Design review of a minibinder against an SCO family protein

Target, an SCO family protein (possibly a single domain) from unclassified Ignavibacteriota: MRKRQIITIALLSIFLISSCSEDDSFDMEKFKEENAYEGEEFEPSEESIFNLNSDWENQNGDTVKLSLIGGKPTILAMIYTHCEYSCPLITADMKELHSLIPDKRKEQVNFLIVSIDPIHDRPDTLSRFMKKEKMDEKYWTMLTGTETKIRELAAVLGFKYKKSSLMDYAHSNLITVLNPKGEIVQQINGFDSDKKKIIKEVLKYTNED

Starting binder, 72 residues: NLKIQRFIRRAILFIYKTPPDKEDSEETYEEKADQFLELLEKDPDNFEEGWKILSQLSRDSRRRFLIEFNSR

The two are predicted to dock like this:
């Protein structure tokens, strides 16, 4: 005759499940596994801005990723094009840095300018700015993005900015050197920056011929 | 503070290893943000415990907090 006593066994299974919690300590490797993005064939180091797998628009309206600068050292600044006084000084510093790269090495260095004003600095505005400043696309790239992506990059770089009261931004005067893997290897802050330090760092990643 | 800047940098760069998701409610976000700030006020270098607090938020809420924290 049938016995209907199977239900009692199911209650024991519940006890085994509830007793398996073990580890409260922070585990960096587990952190990486839980937050990993699947499908990447090549993973940048934890220090690379190439982990920002965000889309940007360049001065030609092309959609690009930050990894476009990979394989070369990069000199990077964040500005906005309609800034009348402080951004012309940063732009002049970036152009001086370009002139200090030996001619035979100029193609081995990227110059990157990222706009902090996603509303006014559209691709055509960036293109006109580059022509006005005589920034050859062979060496120079300008990017625009969404406000969230711009603030993300700024946080990664340690670049601080906010609208000051009305028509201007309070912001860092930060110039960053990235190695060919997109890792920060040098930063200078201020208009009195020692450009020789920047050039020395950048040339480490170039060939002399 | 260079330690804080490095934490923010590494935390943001690592978060991008996961797909975007829905942000938490504003109430939950504010609760965890306050817990993080209170923790670092008492123990400024305790980023391990700070990260445990932030990991109770969704990926997009963690990113939002780190961006806002950089602006302070």
């Amino acid at each position: 005759m049938r016995k209907r006593q199977i239900i009692t066994i199911a209650l024991l299974s519940i006890f085994l499940i509830s007793s398996c919690s073990e580890d409260d300590s922070f585990d960096m490797e587990k952190f990486k596994e839980e937050n990993a993005y699947e499908g990447e064939e090549f993973e940048p180091s934890e220090e690379s801005i190439f982990n920002l797998n965000s889309d940007w628009e360049n001065q030609n309206g092309d959609t690009v990723k930050l990894s476009l600068i990979g394989g070369k050292p990069t000199i990077l600044a964040m500005i906005y094009t309609h800034c009348e006084y402080s951004c012309p000084l940063i732009t002049a510093d970036m152009k001086e840095l370009h002139s200090l790269i030996p001619d035979k090495r100029k193609e081995q260095v990227n110059f990157l300018i990222v706009s902090i004003d996603p509303i006014h600095d559209r691709p055509d505005t960036l293109s006109r700015f580059m022509k006005k400043e005589k920034m050859d696309e062979k060496y120079w790239t300008m990017l625009t993005g969404t406000e969230t992506k711009i603030r993300e990059l700024a946080a990664v770089l340690g670049f601080k900015y906010k609208k000051s009261s009305l028509m201007d931004y309070a912001h860092s005067n930060l110039i960053t050197v990235l190695n060919p893997k997109g890792e920060i290897v040098q930063q200078i802050n201020g208009f009195d920056s020692d450009k020789k330090k920047i050039i020395k760092e950048v040339l480490k990643y170039t060939n002399e011929d | 503070n260079l330690k804080i800047q490095r934490f923010i940098r590494r935390a943001i760069l690592f978060i991008y290893k996961t797909p975007p998701d829905k942000e938490d409610s504003e109430e939950t976000y504010e609760e965890k943000a306050d817990q993080f700030l209170e923790l670092l006020e008492k123990d400024p270098d305790n980023f391990e415990e700070g990260w445990k607090i932030l990991s109770q938020l969704s990926r997009d809420s963690r990113r939002r907090f780190l961006i806002e924290f950089n602006s302070r």

The site combines a target helix bearing R151, E152, A155 and V156, the following loop through K160, and the stretch from E47 to L52. Binder helix 1 lays I8, I12 and L13 across the hydrophobic patch formed by target A155, V156 and L52. Around it, binder R10 forms a salt bridge with target E47, while binder Y16 and K17 hydrogen-bond to target E152 and N51, respectively. Binder helix 4 contributes R63, I67 and N70.

All structures and outcomes here are computed predictions, untested by experiment. Each design is made from, and compared with, the parent sequence, meaning the best binder so far.

Design 1. E48→D ranks about level with the parent sequence, which is retained. The substitution shortens an acidic side chain on helix 3. Although the pose shifts, neither residue makes lasting contact with the target, which probably explains the indifference.

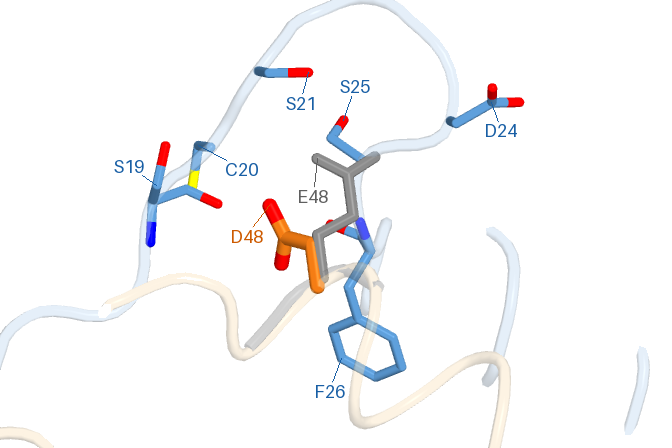
E48→D near target D24, S25 and F26, with the old binder overlaid on the new pose, the old side chain gray, the new one orange and target residues blue. Only one of the repeated predictions is pictured each time, with dashes for its possible hydrogen bonds; the description keeps to bonds found in a majority of the models.

Design 2. K17→E is predicted to bind more weakly and is dropped. The helix 1 lysine donates a hydrogen bond to target N51, whereas the variant cannot be placed reliably. Glutamate cannot act as that donor, and its charge may suit this acidic stretch of the target poorly.

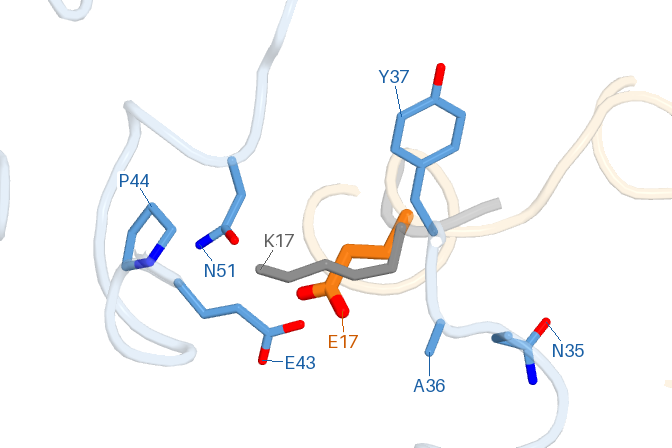
K17→E overlaid on the earlier pose, near target E43, P44 and N51.

Design 3. L13→I leaves predicted binding essentially unchanged and is not adopted. The branched isoleucine keeps target E47 and V156 but trades S48 and L52 for N51. In the shifted pose, binder F14 reaches target F26, and binder Y16 moves its hydrogen bond from target E152 to the backbone of N53. Gains and losses appear to cancel.

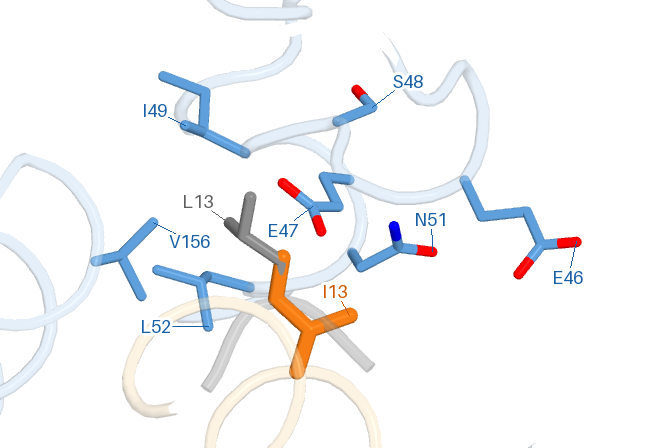
L13→I among target E47, S48, N51, L52 and V156.

Design 4. N70→L ranks far lower, so asparagine stays. On helix 4, it rests against target A155 while its backbone hydrogen-bonds to target K160. The leucine variant has no dependable pose; a purely nonpolar side chain may be a poor partner for the backbone of this target loop.

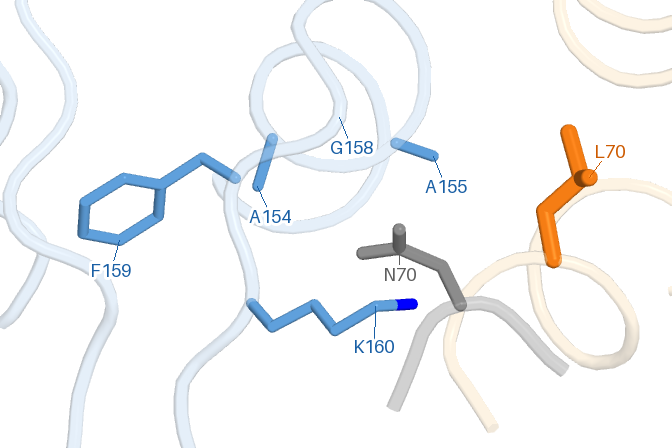
N70→L beside target A155, G158, F159 and K160.

Design 5. With I8→K, predicted binding is weaker, and the parent sequence stands. The helix 1 isoleucine covers the methyl group of target A155. The variant's placement is uncertain, but putting a charge at a small hydrophobic contact is a plausible cost.

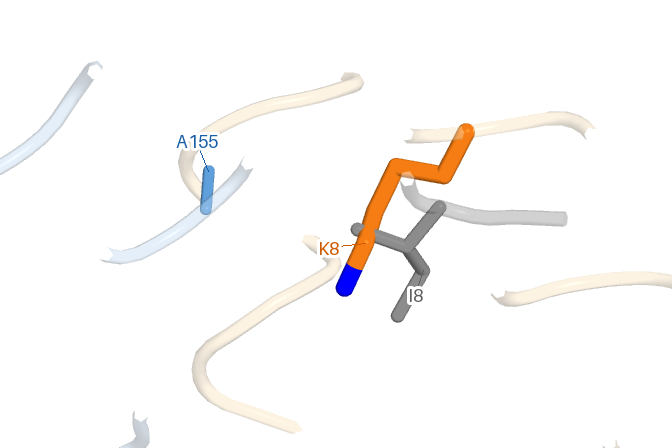
I8→K beside target A155.

Design 6. K17→A ranks lower and is set aside. Alanine cannot supply lysine's hydrogen bond to target N51, and no reliable pose emerges. Since simple truncation also hurts, the glutamate result probably reflects more than charge repulsion.

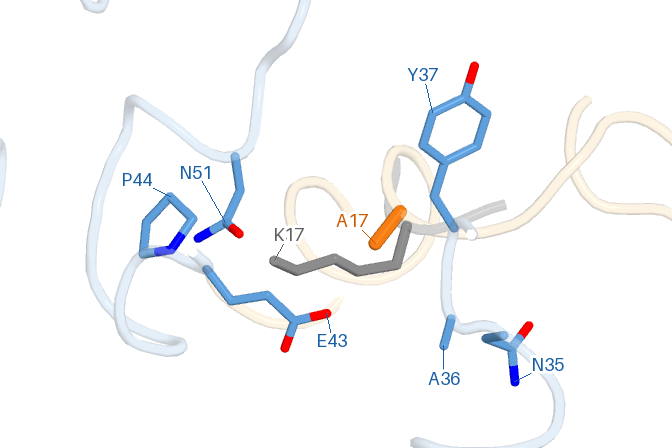
K17→A overlaid on the earlier pose, near target Y37, P44 and N51.

Design 7. K17→R is predicted to bind much more tightly and becomes the parent sequence. As the pose shifts, arginine keeps the hydrogen bond to target N51, adds another to the backbone of P44 and lies against E46. Its longer reach and several donor groups seem to let it bridge parts of the target that lysine does not.

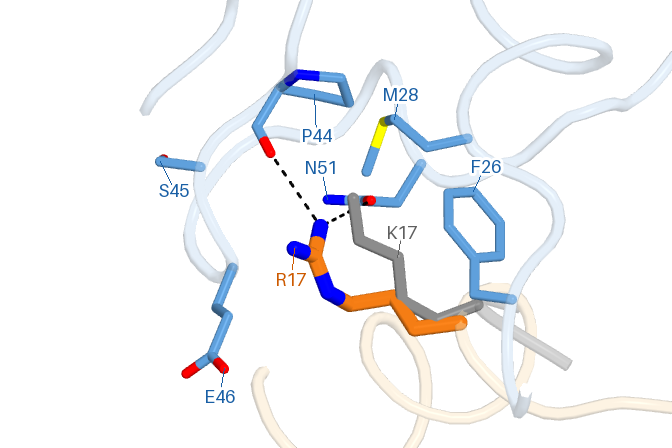
K17→R near target P44, E46 and N51, with the old binder overlaid on the new pose.

Design 8. Predicted binding is far weaker with I12→A, which is rejected. In the parent sequence, this helix 1 isoleucine sits against target E152 and V156. The variant cannot be positioned with confidence, and alanine is probably too small to fill that space.

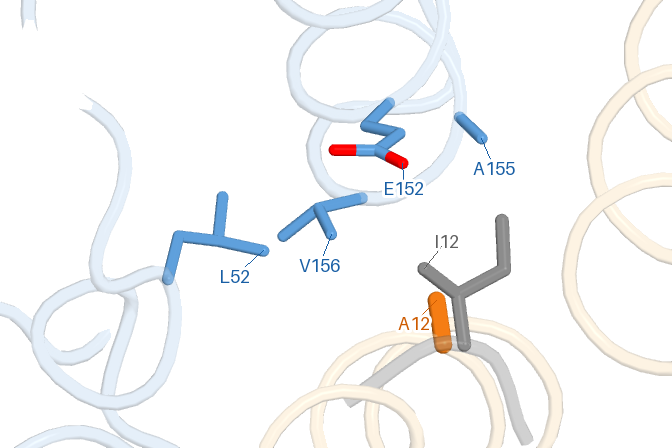
I12→A facing target L52, E152, A155 and V156.

Design 9. R17→K/L37→Y ranks lower, and neither substitution is kept. Lysine holds target N51 but gives up P44 and E46, and binder I12 loses target E152 as the pose moves. Position 37, on helix 2, has no stable target contact before or after. Design 7 makes the reversion the likelier cause, though the tyrosine's own effect is unknown.

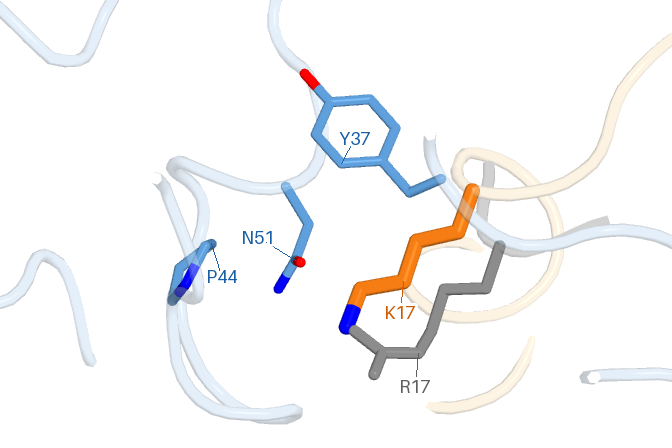
R17→K near target Y37, P44 and N51, with the old binder overlaid on the new pose.

Design 10. R17→M is predicted to bind more weakly, so arginine remains. Methionine reaches target P44 and N51 but hydrogen-bonds to neither. In the altered pose, the backbone of binder L13 bonds to target N51, while binder I12 loses target E152. Length without polar donors appears insufficient at position 17.

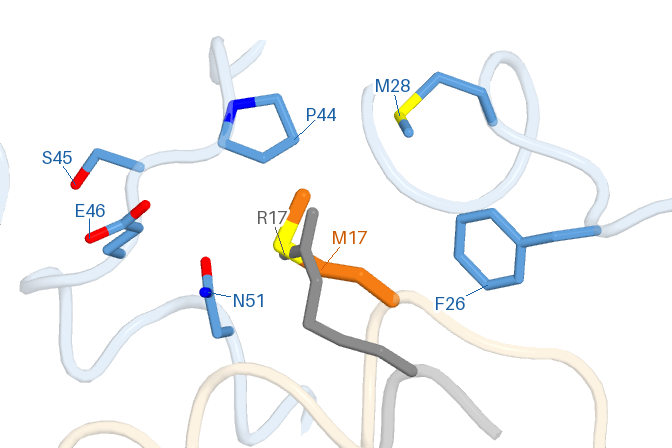
R17→M beside target P44, E46 and N51.

Design 11. I12→H ranks far lower and is discarded. Where isoleucine meets target E152 and V156, histidine yields no trustworthy pose. Together with the alanine result, this suggests that the position needs aliphatic bulk, which a flat, polar ring does not supply.

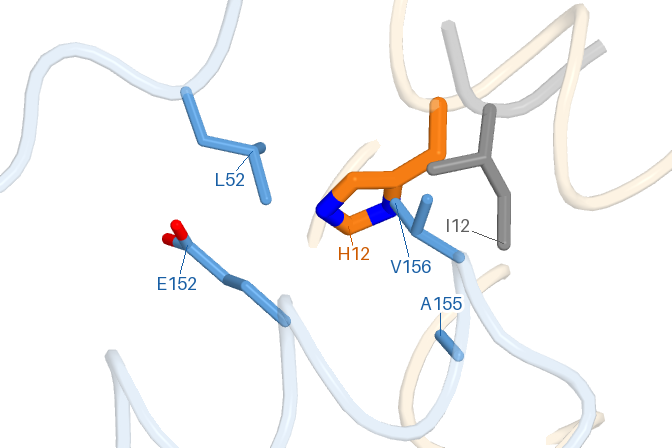
I12→H facing target L52, E152, A155 and V156.

Design 12. For I8→V/L13→F, predicted binding is much weaker, and the pair is dropped. Valine still touches target A155, and phenylalanine adds target E46 and I49 to leucine's contacts. The pose shifts, with binder Y16 bonding to the target backbone at N53 and S54, and binder I12 losing target E152. A broader footprint need not mean a better fit, but neither substitution can be blamed alone.

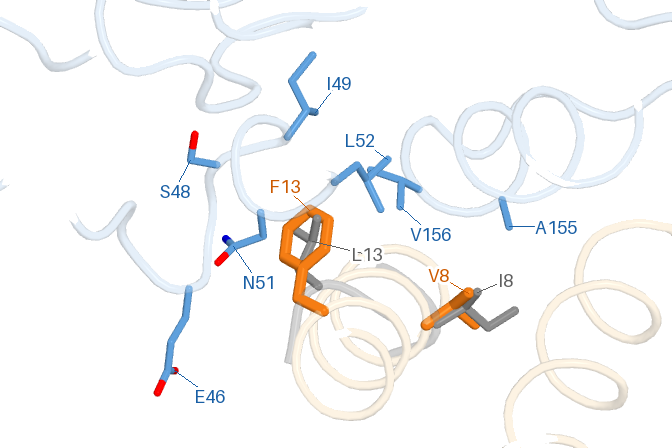
I8→V/L13→F with target E46, I49, L52, A155 and V156.

Design 13. N70→H is predicted to bind more tightly and is carried forward. In the parent sequence, asparagine now touches target A155 and hydrogen-bonds to the backbone of F159. Histidine keeps both interactions, lies against target G158 and K160, and bonds to K160 through its own backbone. The ring seems to combine polarity with fuller coverage of the loop, although the shifted pose separates binder L13 from target N51.

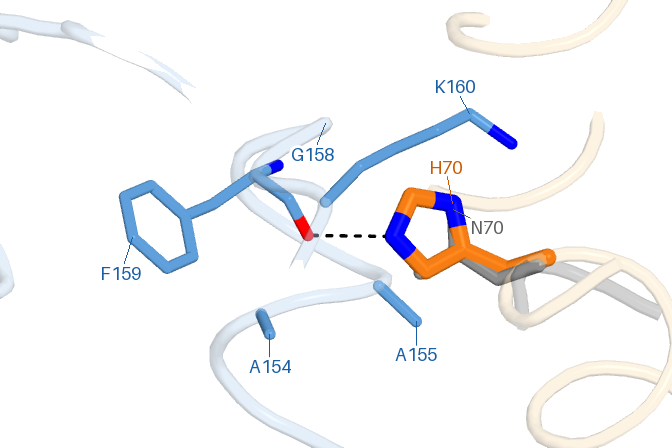
N70→H near target A155, G158, F159 and K160, with the old binder overlaid on the new pose.

Design 14. H70→M ranks far lower, leaving histidine in place. Methionine retains target A155 and the backbone-mediated bond to K160, but loses the F159 hydrogen bond and the packing against G158 and K160. With the pose change, binder L13 regains target N51, while binder I8 and I12 lose target A155 and E152, respectively. Like leucine, methionine may lack the side-chain donor this loop favors.

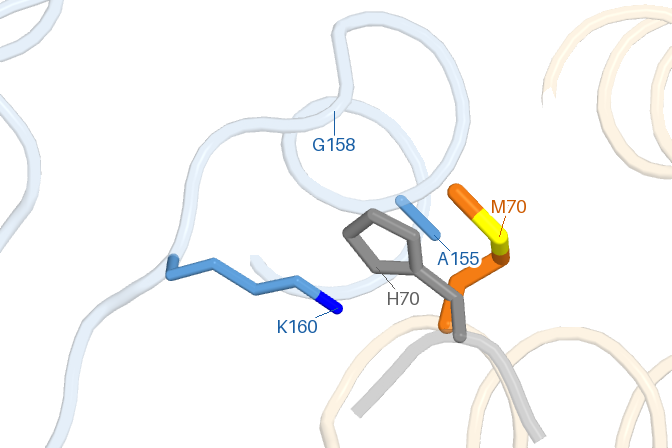
H70→M near target A155, G158 and K160, with the old binder overlaid on the new pose.

Design 15. I67→V is predicted to bind far more weakly and is not kept. Both residues contact target R151 and E152 from helix 4, so the local contacts do not explain the drop. The cost may be indirect: binder I8 loses target A155 and binder I12 loses target E152, although binder R17 gains target E43.

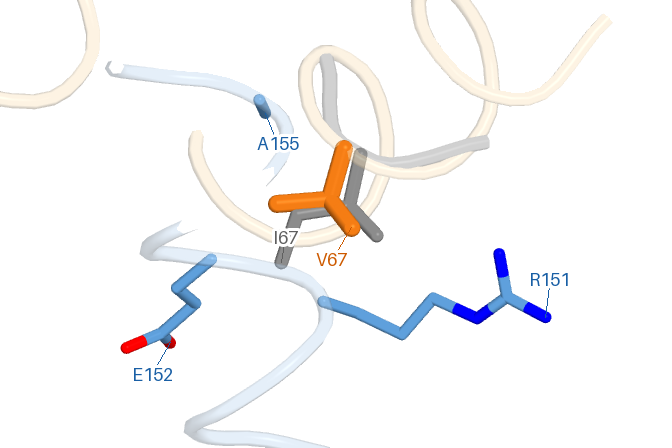
I67→V against target R151, E152 and A155.

Design 16. D60→E/S71→N ranks higher, and both helix 4 substitutions enter the parent sequence. Neither residue at position 60 engages the target steadily. At position 71, serine grazes target R151, and asparagine also brushes Y161. The pose adjusts and binder L13 recovers target N51, but these small changes neither clearly explain the gain nor assign it to one substitution.

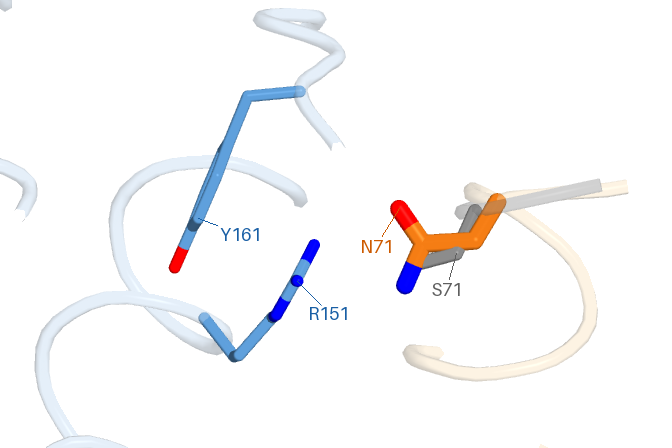
S71→N near target R151 and Y161, with the old binder overlaid on the new pose.

Design 17. Predicted binding is weaker after F69→L, so phenylalanine stays. Neither side chain has a persistent target contact to account for this. The pose does move, and the larger ring may help support helix 4 within the binder.

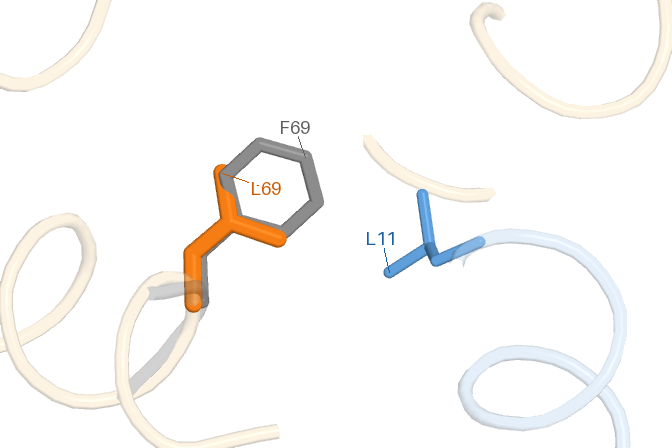
F69→L with target L11, the old binder overlaid on the new pose.

Design 18. E30→Q/I67→V ranks about the same as the parent sequence, which is retained. Position 30, on helix 2, makes no regular target contact either way. Valine keeps target R151 but loses E152, and in the shifted pose binder R63 touches target E152 without its former salt bridge. The contacts do not show why valine is tolerated here after its large cost in design 15; either E30→Q or the intervening D60→E/S71→N could be responsible.

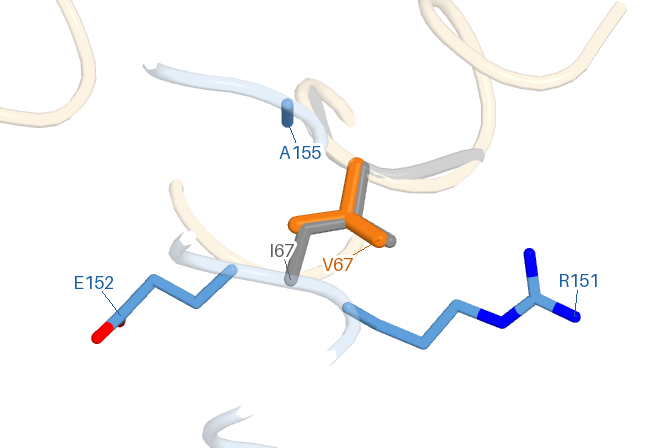
I67→V near target R151, E152 and A155, with the old binder overlaid on the new pose.

The best overall is design 16, which carries K17→R/D60→E/N70→H/S71→N. It ranks far higher than the starting binder, and its interface is predicted with confidence.

Final sequence: NLKIQRFIRRAILFIYRTPPDKEDSEETYEEKADQFLELLEKDPDNFEEGWKILSQLSRESRRRFLIEFHNR

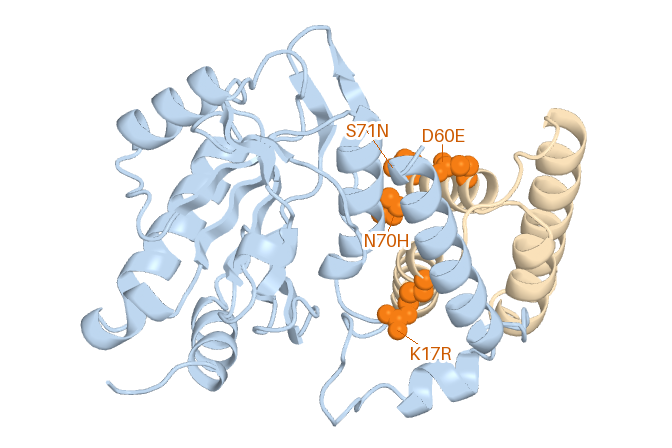
The final complex, with the target pale blue, the binder pale orange and side chains that differ from the start as orange spheres.

The predictions favor an aliphatic center with hydrogen-bond donors on either side. Binder I8, I12 and L13 cover target A155, V156 and L52, with position 12 especially sensitive and isoleucine tolerated at 13. On one side, arginine is the preferred residue tried at binder position 17, linking target N51 to the P44 backbone. On the other, histidine is preferred at binder position 70, covering the target loop from G158 to K160 and bonding to its backbone. Binder R9, R10, Y16 and R63 add polar contacts with the target's V156 backbone, E47 and E152, though their importance is untested by substitution.

The predictions also favor keeping binder F69 and the E60/N71 pair, with isoleucine the safer choice at 67 because valine's effect depends on context. They disfavor lysine at binder position 8, a small or polar residue at 12, the V8/F13 combination, an acidic or nonpolar residue at 17, and a nonpolar residue at 70.